The target is the leucine-responsive regulatory protein.

Target sequence: MPQFDEFEVKILDILQRDGRKPVSEIAQEIGLSNTPCARRFEALQEAGVIKGFAARIGRRAVGLMVEVFVQVRLVSHSDDSPEKFIAAVQRMDEVSACWTMTGDYDFLLHVMVPSVDDLNAFVMHRLMRLSGVRDVHTQLVLQNIKGPGHVPLGHLRP

Starting minibinder: MKLSPERREALRIAVLYAIAAIMELEPGQTMEIELSNPEARFLFGLRGDMDKEEVRRYLERALRLLEEDPEEFARRYAGKDVALR

Here is the predicted structure of the unmutated complex.
């Protein structure tokens, strides 16, 4: 199990809720002076525990009115490489996340597009045209209840 | 059964998507479009070797029913594979 002191855990918790909070304010909140807080923050960044900072954008606010999860099954009888599929998906702006999956499908994609026409164009003209793609299962998102962006830290607390 | 506005819009999107997709599926390709929750499952299963005009007309009728009488749409299509024979 990775080892973190109580201050490091608090720094992570604060920053994942408010990524723009200055180190001096974090220090005050967790009971450290600025220098030891800054040292911990920098160490967490250098270690790759803090991977970066980014704005959270509301998809509806920017006009992405259709949100789906797409499961993809590749043909298993050829020399087709999942590496080609992965490389193609990484270049697709419409795909906000992609995972390899156990079960009947090989990949799960999270896709956001402005309209039904854009969904059809993306799926039929791009995704289904990739070598080896045979079966696609699409599930429309009805409501976002929680997330994304939260990383639970409770297992690190005594 | 009662359909929330969110589910009605999602179903409208799903049916429109199915209409567009059937015209472009290739033989040997399949596509499933699913809206599921504890209350009801709606599944639109398409194969590229189906009679595309027959399926399109069927889906267009389903779309009109959803627009005119969503409760009847839900009663008729819930738990069934729409556009499969």
């Amino acid at each position: 199990m990775p080892q973190f002191d109580e201050f490091e855990v608090k720094i992570l918790d604060i920053l994942q809720r408010d990524g723009r909070k200055p180190v001096s304010e974090i220090a005050q909140e967790i009971g450290l002076s600025n220098t030891p807080c800054a040292r911990r923050f920098e160490a967490l960044q250098e270690a790759g525990v803090i991977k970066g900072f980014a704005a959270r954008i509301g998809r509806r606010a920017v006009g992405l009115m259709v949100e789906v999860f797409v499961q993809v099954r590749l043909v298993s009888h050829s020399d087709d490489s999942p590496e080609k599929f992965i490389a193609a998906v990484q270049r697709m702006d419409e795909v906000s996340a992609c995972w390899t999956m156990t079960g009947d499908y090989d990949f799960l994609l999270h896709v956001m597009v402005p309209s039904v026409d854009d969904l059809n164009a993306f799926v039929m003209h791009r995704l289904m045209r990739l070598s080896g793609v045979r079966d696609v299962h699409t599930q429309l998102v009805l409501q976002n209840i929680k997330g994304p962006g939260h990383v639970p830290l409770g297992h690190l607390r005594p | 059964m009662k359909l929330s506005p969110e589910r009605r819009e999602a179903l409208r999107i799903a049916v429109l998507y199915a209409i567009a997709a059937i015209m472009e599926l290739e033989p040997g390709q399949t596509m499933e479009i699913e809206l599921s929750n504890p209350e009801a499952r709606f599944l639109f299963g398409l194969r590229g070797d189906m009679d595309k005009e027959e399926v399109r007309r069927y889906l267009e009728r389903a779309l009109r029913l959803l627009e005119e009488d969503p409760e009847e749409f839900a009663r008729r299509y819930a738990g069934k594979d729409v556009a499969l024979r």

All structures and binding effects here were computed rather than measured, and would need confirming by experiment.

## Step 1: E24D+I33L

The modeled complex suggested that E24D+I33L loosened binding relative to the starting design. On the binder's first helix, the shorter D24 kept the hydrogen bonds to target N120 and H125 but stopped packing against H125. On its first strand, L33 pressed closer to target T138 and L140, while binder R7 and I13 lost touch with target L142 and V66, respectively. Neither replacement could be blamed alone, and the start remained the template, the best design so far.

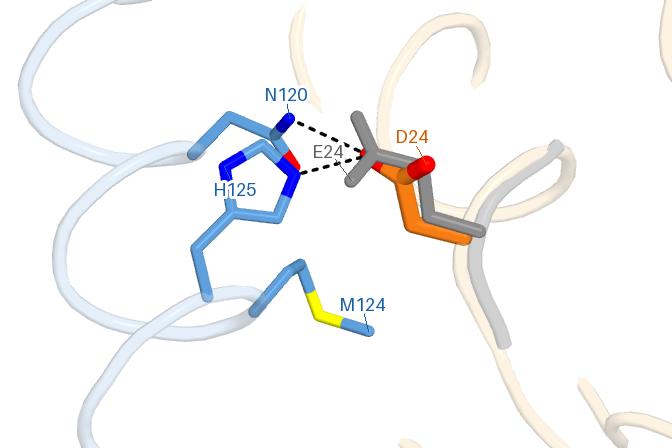
E24D beside target N120, M124 and H125, with the old side chain gray, the new one orange and target residues blue. These views use one predicted model apiece and draw its polar contacts as dashes; some don't hold up in repeat predictions, and the text doesn't count them.

## Step 2: Y17F

With Y17F, the variant was predicted to outperform the template. The helix residue still lay against target L119, N120 and T138, and now also reached V123 and M124. Dropping the hydroxyl probably suited this largely nonpolar patch. Binder E24 also traded its hydrogen bond to target N120 for a salt bridge with R129. Y17F was carried forward.

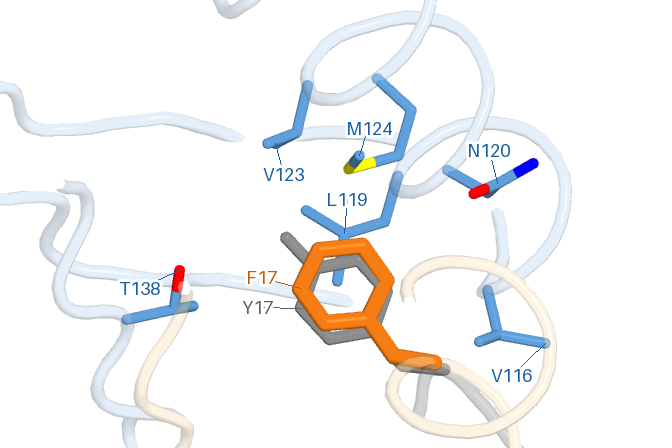
Y17F among target L119, N120, V123, M124 and T138.

## Step 3: M31N+E32S

What M31N+E32S did, basically, was leave predicted binding about as it was. Binder M31 had rested on target M128 and V136, which N31 only grazed. S32 stopped packing against target H137 but kept its hydrogen bonds. New contacts from binder I33 to target T138 and L140 may have offset the losses. The template stayed.

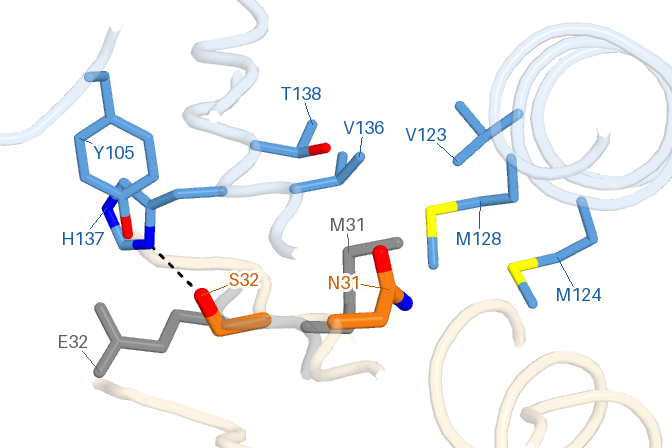
M31N+E32S near target M124, M128, V136, H137 and T138.

## Step 4: A20M+L35V

Given A20M+L35V, binding was expected to improve. Binder A20 had touched only target N120, whereas the longer M20 also reached V116. V35 kept target L140 but let go of L142. Elsewhere, binder A10 met target L140, binder M31 met target M124, and E24 swapped its salt bridge back for the N120 hydrogen bond. Broader hydrophobic coverage plausibly helped, though neither replacement was tested alone. Both joined the template.

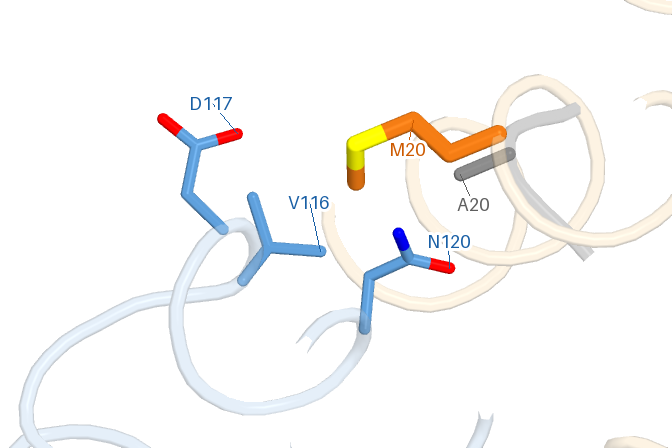
A20M beside target V116, D117 and N120.

## Step 5: E34L

Carrying E34L, the binder formed a far weaker predicted interaction than the template. Binder E34 had hydrogen-bonded to target H137, packed against H137 and Q139, and paired its backbone with T138 and L140. The variant could not be placed reliably, so its contacts were unknown. Leucine cannot form the side-chain hydrogen bond and may have fitted these polar neighbors poorly. It was dropped.

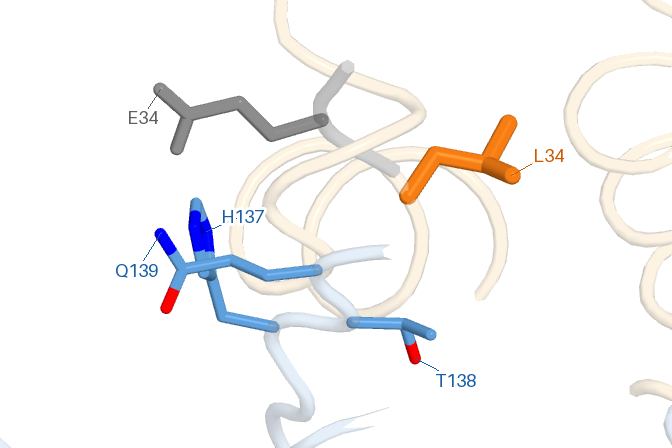
E34L laid onto the template's pose, with target H137, T138 and Q139.

## Step 6: F17M

Modeling suggested that F17M loosened binding. M17 retained target L119, N120 and V123 but lost T138, and binder M31 came away from target V136. A flexible chain probably filled this space less well than a flat, rigid ring. The template kept F17.

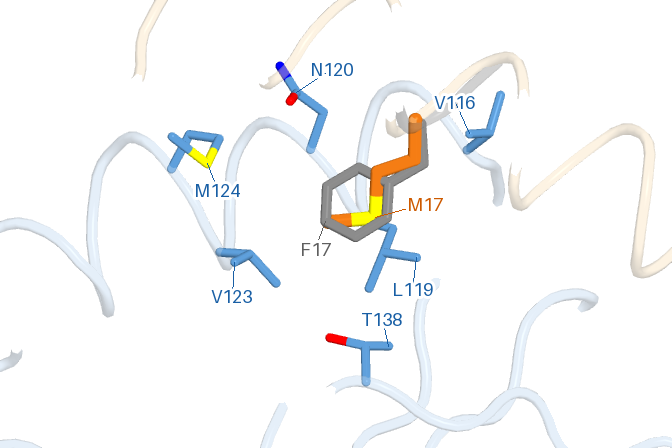
F17M among target L119, N120, V123 and T138.

## Step 7: A10I+E34L

Against A10I+E34L, the template was predicted to be the better binder by far. Again, no reliable pose emerged. Binder A10 had touched target L140, but whether isoleucine fitted there remained open, since E34L alone had already caused a large drop. Neither was kept.

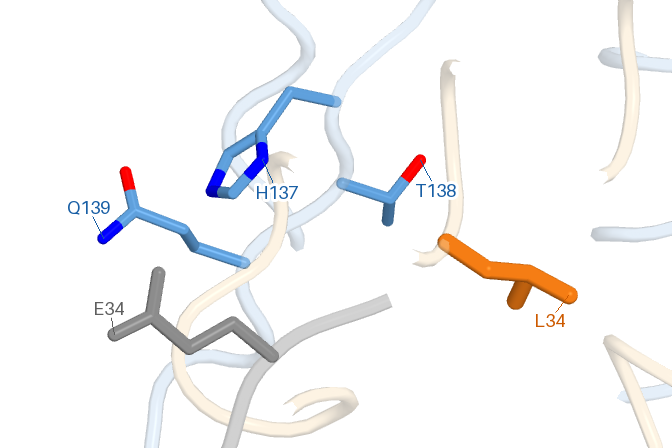
E34L from this variant, laid onto the template's pose beside target H137, T138 and Q139.

## Step 8: E24D

E24D basically left computed binding where it was. The shorter acid gave up the hydrogen bond to target N120 but still bonded to H125 and leaned on M124, so the N120 bond looked dispensable. This cast some suspicion on I33L in step 1, although the background differed. E24 stayed.

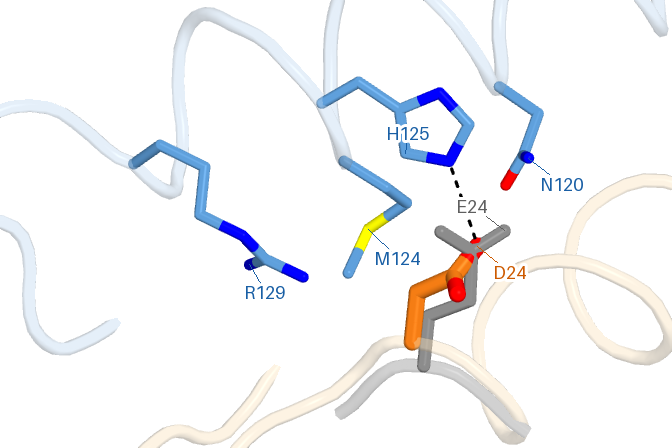
E24D with target N120, M124, H125 and R129.

## Step 9: E24Q

Given E24Q, the model expected essentially unaltered binding. The neutral amide preserved the hydrogen bonds to target N120 and H125 and the packing against M124. Binder position 24 apparently did not need a negative charge. The template was unchanged.

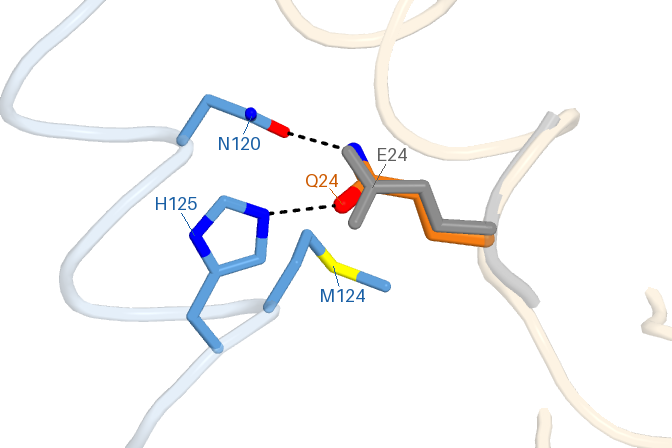
E24Q with target N120, M124 and H125.

## Step 10: E6M

With E6M, the binder's predicted interaction roughly matched the template's. E6 had only brushed target L142, while M6 settled against L142 and Q143. Binder A10, however, lost target L140. The added contact brought no evident net gain, and M6 was not adopted.

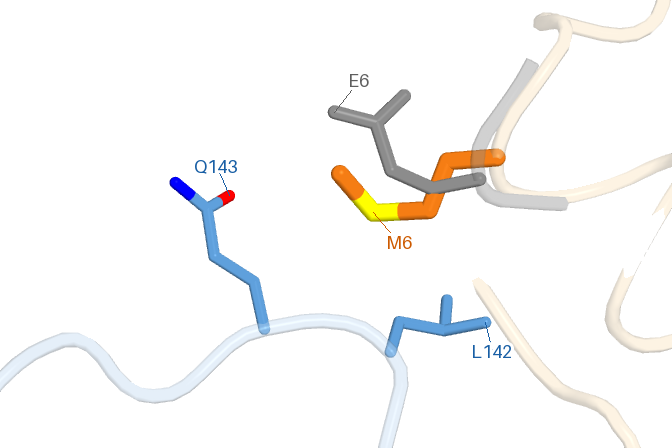
E6M beside target L142 and Q143.

## Step 11: R7E+E32S

The modeled complex indicated that R7E+E32S tightened binding. E7 packed against target L142, which R7 had scarcely reached in the template. S32 lost packing against target H137 but kept the hydrogen bond to it and the backbone pairing with V136 and T138. The closer L142 contact may have helped, but the contacts did not fully explain the gain, and neither replacement was isolated. Both were carried forward.

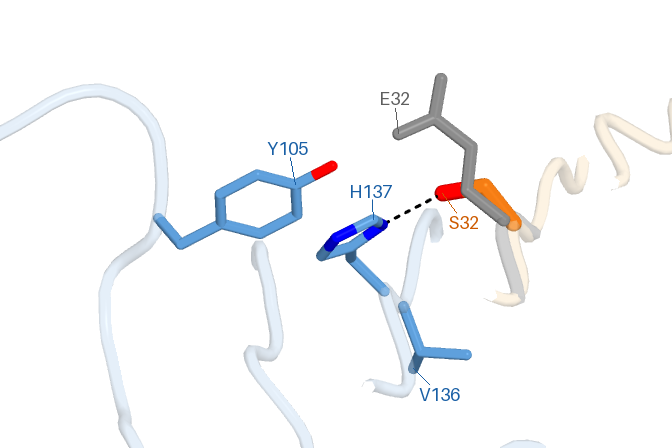
E32S with target Y105, V136 and H137.

## Step 12: E24D+S32I

With E24D+S32I in place, the variant was predicted to about match the template. D24 lost the hydrogen bond to target N120 but gained a backbone-mediated one with R129. I32 packed against target H137 instead of hydrogen-bonding to it. Its backbone pairing survived, probably explaining why this strand position accepted such different side chains. Neither replacement was kept.

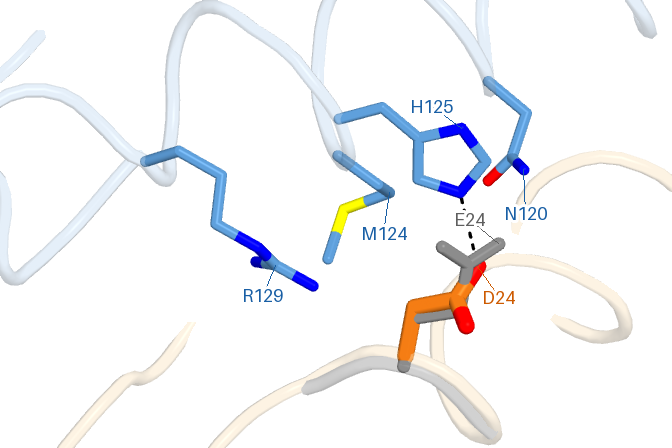
E24D near target N120, M124, H125 and R129.

## Step 13: E6F+Q29M

What E6F+Q29M did was leave modeled binding much the same. F6 rested on target Q143. In the binder's loop, M29 still packed against target M128 but could not make glutamine's hydrogen bond to its backbone. Either that bond mattered little or new packing, including binder M20 against target D117, compensated. The template stood.

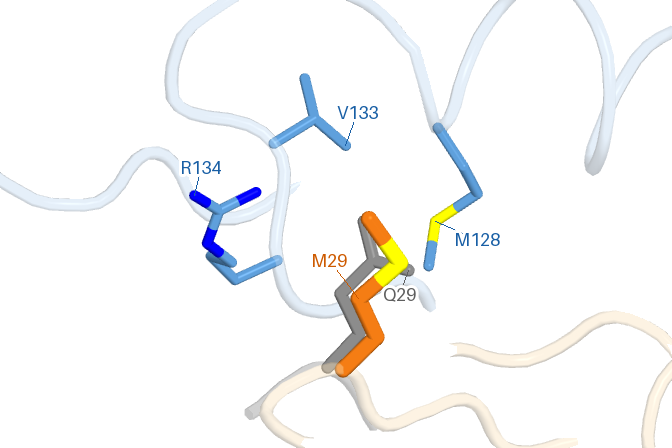
Q29M beside target M128, V133 and R134.

## Step 14: M31N+E34F

Given M31N+E34F, binding was expected to diminish. N31 only skimmed target M124 and V136, where methionine had packed. F34 kept packing against target H137 and Q139 but lost the hydrogen bond to H137 and the backbone bond with L140. Since M31N had been tolerated alongside E32S, losing E34 seemed the likelier cause. The contacts did not explain why this variant suffered less than those with leucine. Both replacements were dropped.

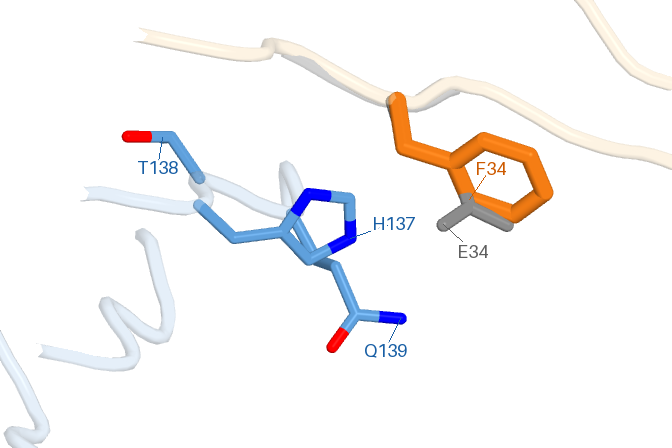
E34F with target H137, T138 and Q139.

## Step 15: E6R

Carrying E6R, the binder was predicted to hold the target about as well as the template did. R6 lay against target Q143, which E6 had only brushed. Tolerance of reversed charge, as well as of hydrophobic side chains, suggested a peripheral position. E6 stayed.

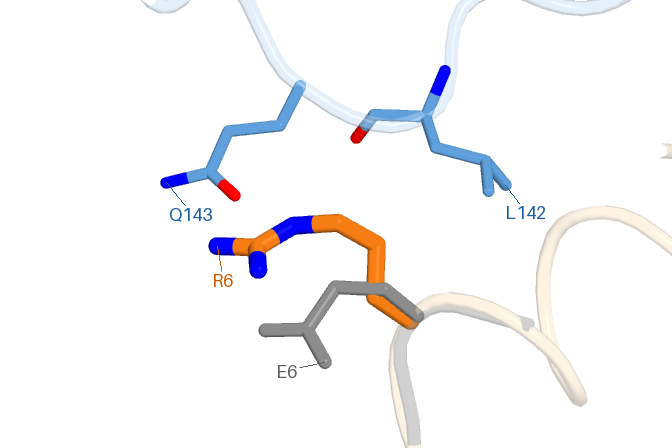
E6R beside target L142 and Q143.

## The resulting design

The best design overall came from step 11. It carried R7E+Y17F+A20M+E32S+L35V and was predicted to bind far better than the start, with a confidently modeled interface.

Final sequence: MKLSPEEREALRIAVLFAIMAIMELEPGQTMSIEVSNPEARFLFGLRGDMDKEEVRRYLERALRLLEEDPEEFARRYAGKDVALR

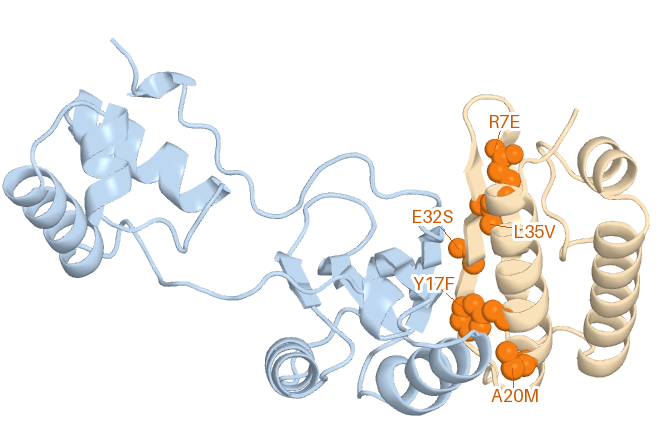
The whole final complex, with the target pale blue, the binder pale orange and side chains that differ from the start as orange spheres.

The predictions favored a binder strand, positions 30 to 34, paired through its backbone with target R134 to L140. Glutamate was preferred at binder position 34, beside target H137 and Q139, while position 32 accepted varied side chains. On the binder helix, they favored phenylalanine at 17 against target L119 and V123, with I13 covering V66, V116 and L140. M20 was favored together with V35, and E7 together with S32. Binder position 24 accepted glutamate, glutamine or, in later templates, aspartate, all hydrogen-bonding to target H125, and position 6 mattered little. The replacements to avoid were hydrophobic ones at binder position 34, especially leucine, and those that removed the ring or restored the hydroxyl at 17.